How can a small helical protein grip a site that mixes exposed aromatic rings and backbone with both acidic and arginine-rich patches? This is the problem posed by YjhB, a NUDIX-family ADP-ribose pyrophosphatase from Clostridiaceae.

Target sequence: MKNSNFIGVGGLLYYNNGYLLVRHSYGEYNNMWIIPGGHVNSGEHLHKAVEREVYEETGVSTTATNIVAVRSRQRSTKSLDCYIVFLLTYNCGNPTSDGFENSAVEFFTYKEVVRMENIIPLTKILIQQHHESKLNNLQKVTSQEPYTNDNSKLTLYL

Starting 63-residue minibinder: DDLEELREVARELERDGSSDPSELFRLFRRYRRNNDQDDDPIFQALLRFAQRLGDDFLRRIFQ

Structure prediction before any mutation:
Amino acid sequence: MKNSNFIGVGGLLYYNNGYLLVRHSYGEYNNMWIIPGGHVNSGEHLHKAVEREVYEETGVSTTATNIVAVRSRQRSTKSLDCYIVFLLTYNCGNPTSDGFENSAVEFFTYKEVVRMENIIPLTKILIQQHHESKLNNLQKVTSQEPYTNDNSKLTLYL
Amino acid sequence: DDLEELREVARELERDGSSDPSELFRLFRRYRRNNDQDDDPIFQALLRFAQRLGDDFLRRIFQ
């Protein structure tokens, strides 16, 4: 395995006084609440990947606007795992479980999240930071591309 | 049929060493719309394979 680096994305959606979570339905993390997310397909922009994964898992259409977290983890001397979390805005759709990856999709208020015992720690940390207005964010640059006239191939967050 | 397509995709993922189950889960959702064969042993084996790939994803981002 010469190319063992990994990129995953997650989406943090706050809408109507609630945070969108999915309850995982199998394996080691069964019954744990997490933010929706998944893999980045070959050639796929990161913001498109998170919008696609959120829709597939929850039925909720969103737009990714800002990067709010990057987690880098060295799995081995030859392998790096990278997880990028986007802030999302709500477009439309009602939460609906996909029935295979998750067993439930719900919006939870901050007060509900604080009381949760079956929530992934990183998910809880992100929500607490968002609630306390402590998340810094990087906005997508839309006015000047420094390297190309083809905006479809480059995204930059500052 | 839908089940044979699932098997073919699973074989390709295994042969290529890919850990991305996204195409399998899309096919499982289509399969459910068209069929009610939840207790088929081949379907269950393919679902367990896809779930092992999904477990790897969560371990990589949460451990």

All structures and outcomes here are computed predictions, and none is a measurement. Each variant is built on the running best and compared with it.

## Variant 1

Q: Do G17L, S19N and R32Q weaken the predicted hold on the target?

A: Yes, greatly, and they are dropped. Originally, binder loop residue G17 has no steady contact, S19 hydrogen-bonds through its backbone to target H39, and R32 in helix 2 rests against target F100. The variant cannot be placed reliably, so the cause is unclear.

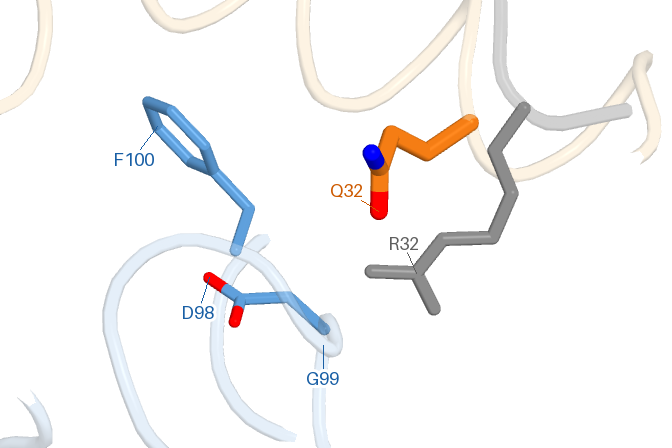
R32Q near target D98, G99 and F100, with the old side chain gray, the new orange and the target blue. The close-ups each come from a single predicted structure, whose polar contacts are dashed; the description keeps to bonds found in a majority of the models.

## Variant 2

Q: Are D20E, D55E and R60K a help, a hindrance or neither?

A: A large predicted hindrance, so the start stays. Binder D20 originally touches target H39; in helix 3, D55 hydrogen-bonds to target E28's backbone and R60 pairs with target D81. Every charge is preserved, yet no dependable pose emerges, suggesting that side-chain length or shape matters somewhere here.

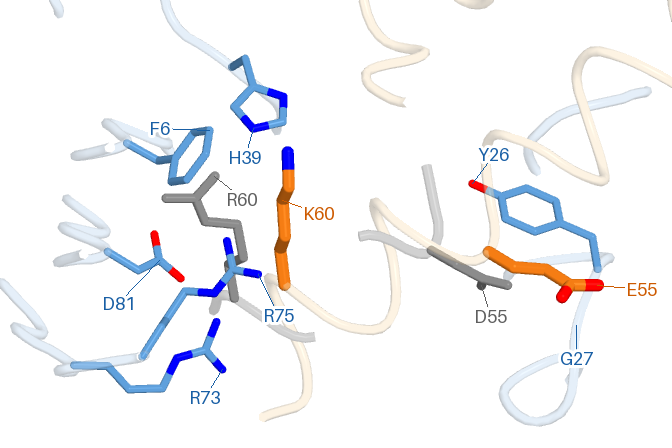
R60K and D55E with target F6, Y26, G27, R75 and D81.

## Variant 3

Q: Is the variant with G54K and Q63R a gain or a loss?

A: A predicted gain, and it becomes the running best. In helix 3, G54 only grazes target Y26. K54 lies against that ring, hydrogen-bonds to target G37's backbone and forms salt bridges with target E57 and E101. At the binder's end, R63 trades hydrogen bonds to target E28 and Y29 for a salt bridge with E28. Either new charge may help by meeting acids.

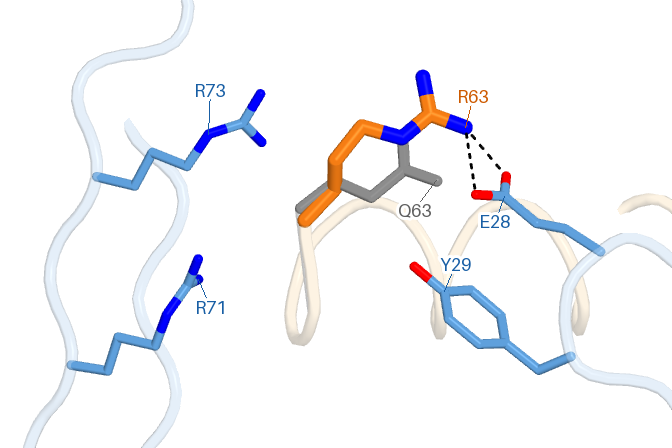
Q63R with target E28, Y29, R71 and R73.

## Variant 4

Q: If we make D20L, Q51F and F57L, do we lose predicted affinity?

A: Yes, it falls steeply, and the changes are dropped. Beforehand, binder D20 touches target H39, Q51 hydrogen-bonds to target F100's backbone, and F57 covers target F6, G8, G37, G38 and H39. A flat ring plausibly suits this glycine-rich surface better than leucine, but without a reliable pose the blame is unassigned.

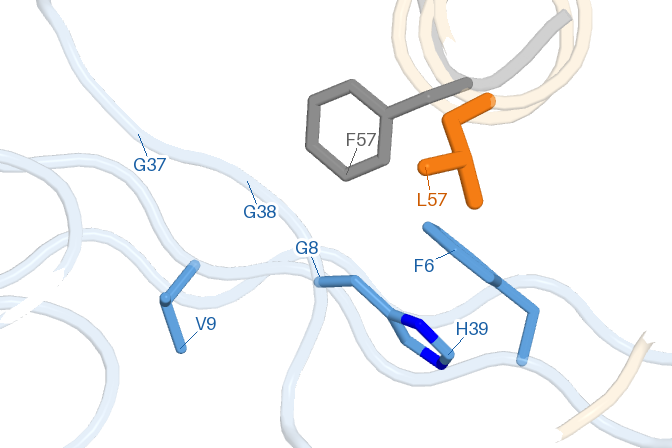
F57L with target F6, G8, G37, G38 and H39.

## Variant 5

Q: Do D20N, Q51R and I61A loosen the modelled hold?

A: No, it becomes firmer, and all are carried forward. Binder N20 keeps target H39 and adds a hydrogen bond to target N41, a possible source of the gain. R51, like the glutamine, meets target Y26 and F100's backbone. The smaller A61 gives up target F6 but retains Y83 and its backbone bond to target R71.

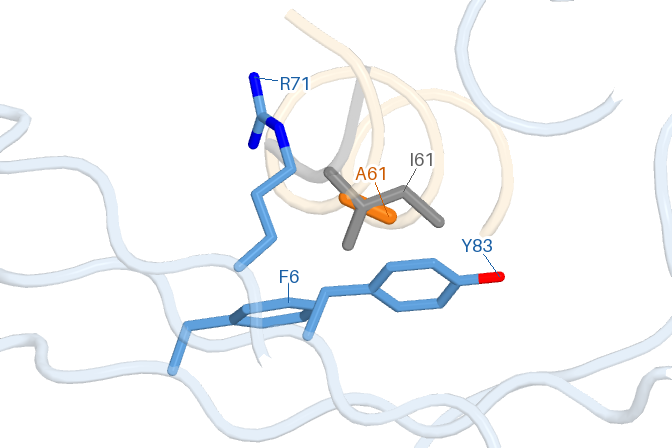
I61A with target F6, R71 and Y83.

## Variant 6

Q: What is the verdict on S19D, D38T and R63N: help, hindrance or neither?

A: A predicted help, giving a new running best. These binder loop positions keep their roles: 19 bonds through its backbone to target H39, 63 does likewise to target R71 and R73, and 38 has no steady contact. The contacts do not explain the gain.

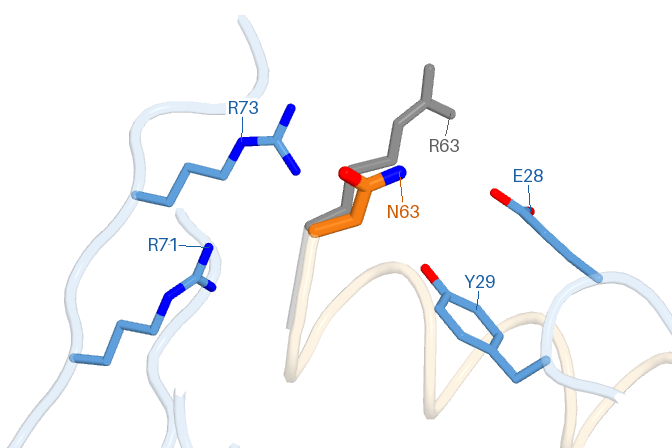
R63N with target E28, Y29, R71 and R73.

## Variant 7

Q: Do D19P, R29E and F62I amount to a gain or a loss?

A: A predicted loss, so none is kept. Binder R29 in helix 2 forms salt bridges with target E56, D98 and E101; glutamate forfeits them and puts a like charge beside D98, a likely cost. Binder I62 keeps target I34 and I120 but exchanges Y83 and L122 for Y29. P19 preserves the backbone bond to target H39.

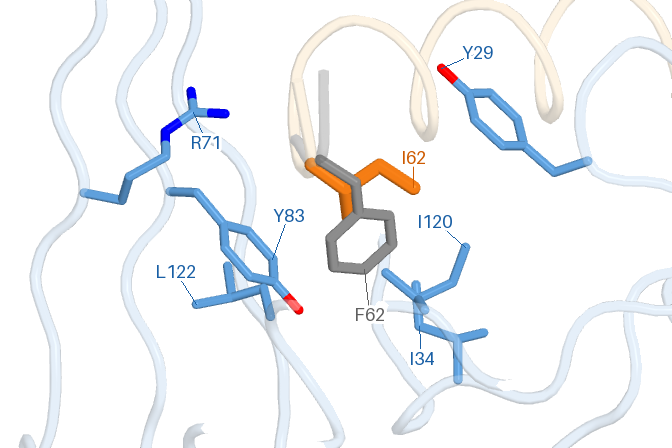
F62I with target Y29, I34, Y83, I120 and L122.

## Variant 8

Q: With F43L, L47F and K54Q, do we lose computed affinity?

A: Yes, a great deal, and the running best stands. Binder Q54 still touches target Y26 and E101 but lacks lysine's salt bridges and bond to target G37. In helix 3, L43 loses target F100, while F47 maintains contact with it. Lost charge pairing and thinner packing may both contribute.

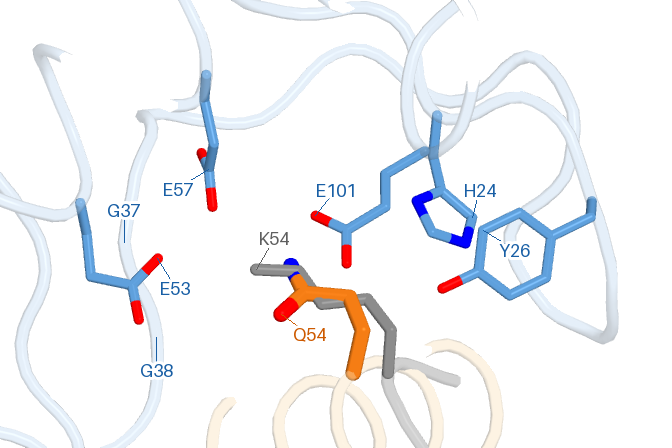
K54Q with target Y26, G37, E57 and E101.

## Variant 9

Q: Do F28W, R32Y and D55E reduce the expected hold?

A: Yes, sharply, and they are discarded. Binder W28 still meets target F100, but Y32 loses both that ring and arginine's bond to target D98's backbone. The longer E55 loses the bond to target E28's backbone. Binder D19 and N20 also release the target, suggesting that added bulk shifts the fit.

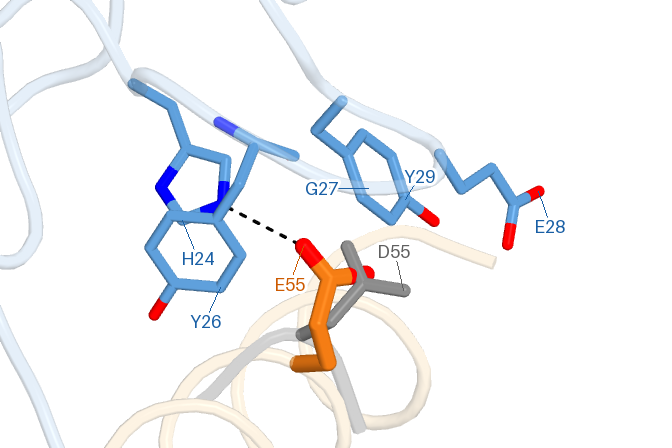
D55E with target Y26, G27 and E28.

## Variant 10

Q: Would N20Y and R51Y help, hinder or do neither?

A: They hinder predicted binding severely and are dropped. Binder Y20 only brushes target N41, losing asparagine's hydrogen bond and its contact with target H39. Y51 touches target Y26 and F100, but bonds through its backbone to Y26 and no longer to F100. Binder D19 and S22 lose hydrogen bonds too, so a ring at 20 may displace the loop.

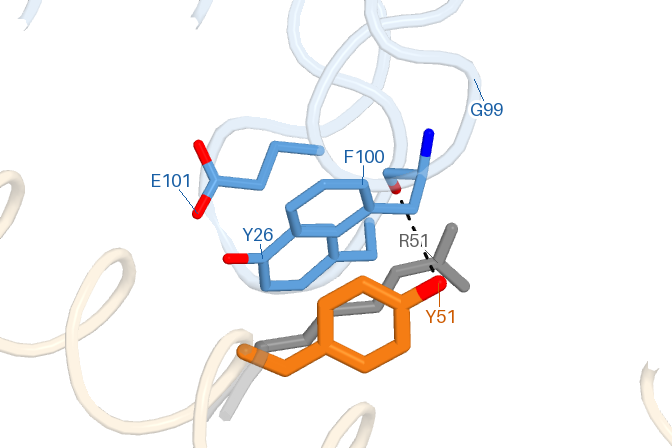
R51Y with target Y26, F100 and E101.

## Variant 11

Q: Is pairing R32N with R60E a gain or a loss?

A: A large predicted loss, and neither is kept. In the running best, binder R32 engages target D98 and F100, while R60 lies against target F6 and pairs with D81. Glutamate could repel that aspartate, though there is no trustworthy pose to confirm it.

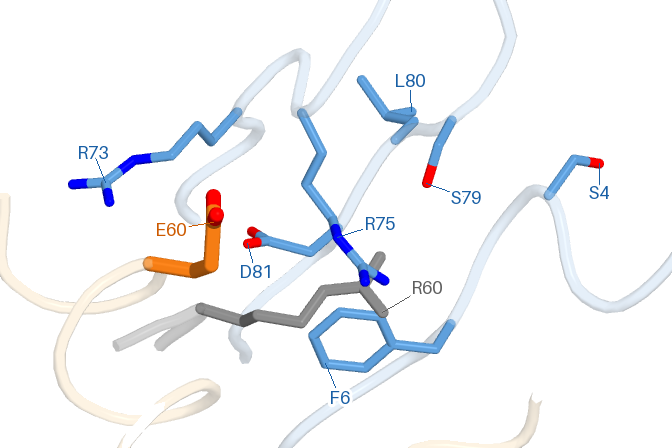
R60E with target F6, R75 and D81.

## Variant 12

Q: If we make E12R, S18D and D56Q, does predicted affinity fall?

A: No, it rises, and all join the running best. Binder positions 12 in helix 1, 18 in the loop and 56 in helix 3 make no steady target contact before or after. The contacts leave this unexplained; an effect on overall charge or the binder's fold is possible.

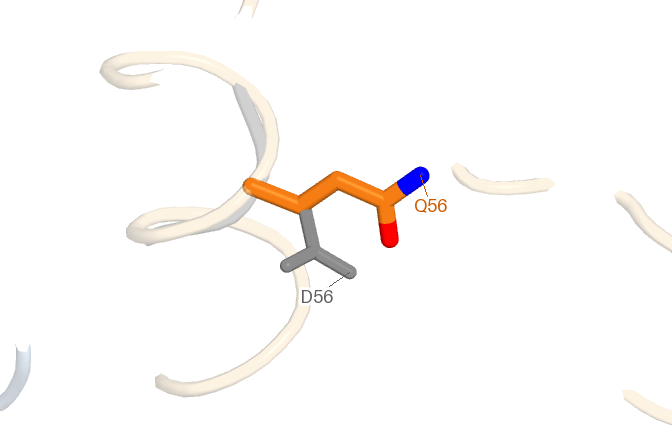
D56Q, with no target residue close enough to draw.

## Variant 13

Q: Do R32A, R52E and D55V weaken the modelled hold?

A: No, it is about unchanged, and the running best stays. Binder A32 retains target F100 without bonding to D98. V55 loses the bond to target E28's backbone but nestles against Y26, E28 and Y29, so packing may compensate. Binder position 52 has no steady contact either way.

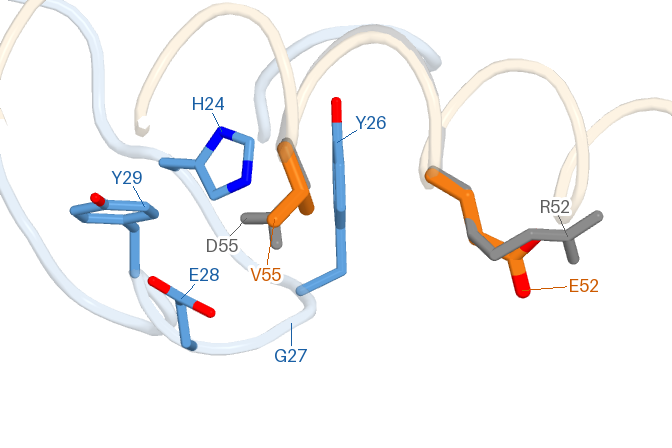
D55V and R52E with target Y26, E28 and Y29.

## Variant 14

Q: Are N20Y, R32H and K54R a help, a hindrance or neither?

A: A large predicted hindrance, so they are dropped. Binder R54 preserves lysine's salt bridges, and H32 keeps target F100 while losing the D98 bond, as alanine did. Y20 loses target H39 and N41, making it the leading suspect, although no variant isolates it.

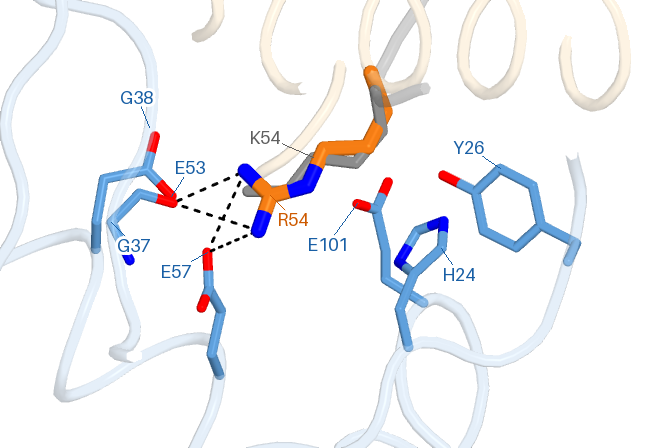
K54R with target Y26, G37, E57 and E101.

## Variant 15

Q: Do D19Q and R59E bring a gain or a loss?

A: A predicted wash, and neither is adopted. Binder Q19 keeps the backbone bond to target H39. In helix 3, R59 pairs with target E28, whereas E59 pairs with target R73 and R75. Having partners of both signs nearby probably makes the reversal tolerable.

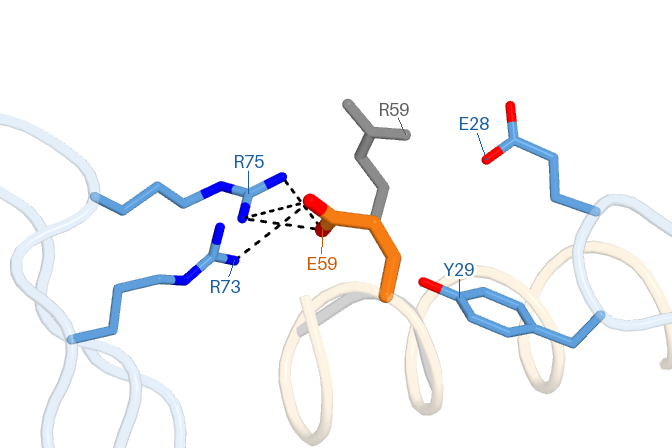
R59E with target E28, Y29, R73 and R75.

## Variant 16

Q: If we make G17Q, F28I and R32A, do we lose expected affinity?

A: No, it is roughly kept, and the running best stays. Binder Q17 rests on target M1, which glycine only grazes. Binder I28 and A32 both still touch target F100, and the bond to target D98 again seems dispensable.

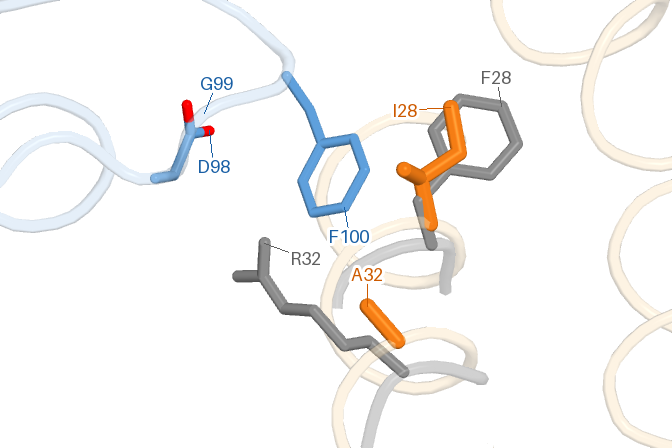
R32A and F28I with target D98, G99 and F100.

## What this target wants

The overall best is variant 12, predicted to bind far better than the start. It carries E12R, S18D, S19D, D20N, D38T, Q51R, G54K, D56Q, I61A and Q63N.

Final sequence: DDLEELREVARRLERDGDDNPSELFRLFRRYRRNNDQTDDPIFQALLRFARRLKDQFLRRAFN

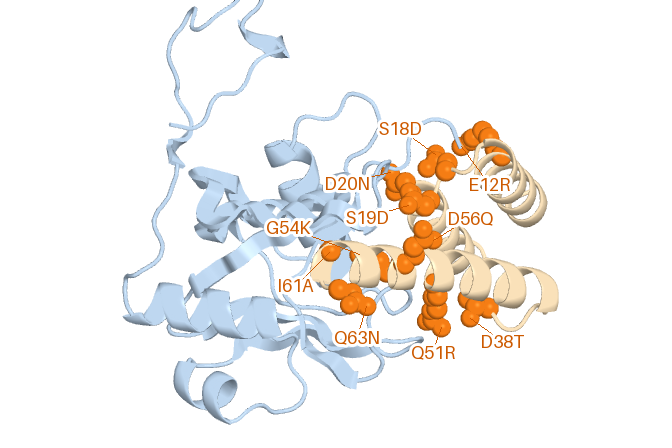
The final complex, with the target pale blue, the binder pale orange and changed side chains as orange spheres.

Because changes come in groups, individual preferences are inferences. The predictions favor positive side chains at binder 29 and 54, facing the acidic patch around target E101, and arginine at 60 beside target D81. They favor hydrophobic cover for target F100 from binder 25, 28, 43 and 47, a flat ring at 57 over the target's glycines, and nonpolar packing from binder 58 and 62. Compact, polar asparagine suits binder 20, and a hydrogen-bond donor suits 51.

Binder 19, 61 and 63 bond through their backbones and allow some variety, while 32 tolerates alanine and 59 either charge. The predictions favor avoiding tyrosine at binder 20, glutamate at 29, 55 or 60, and loss of the positive charge at 54.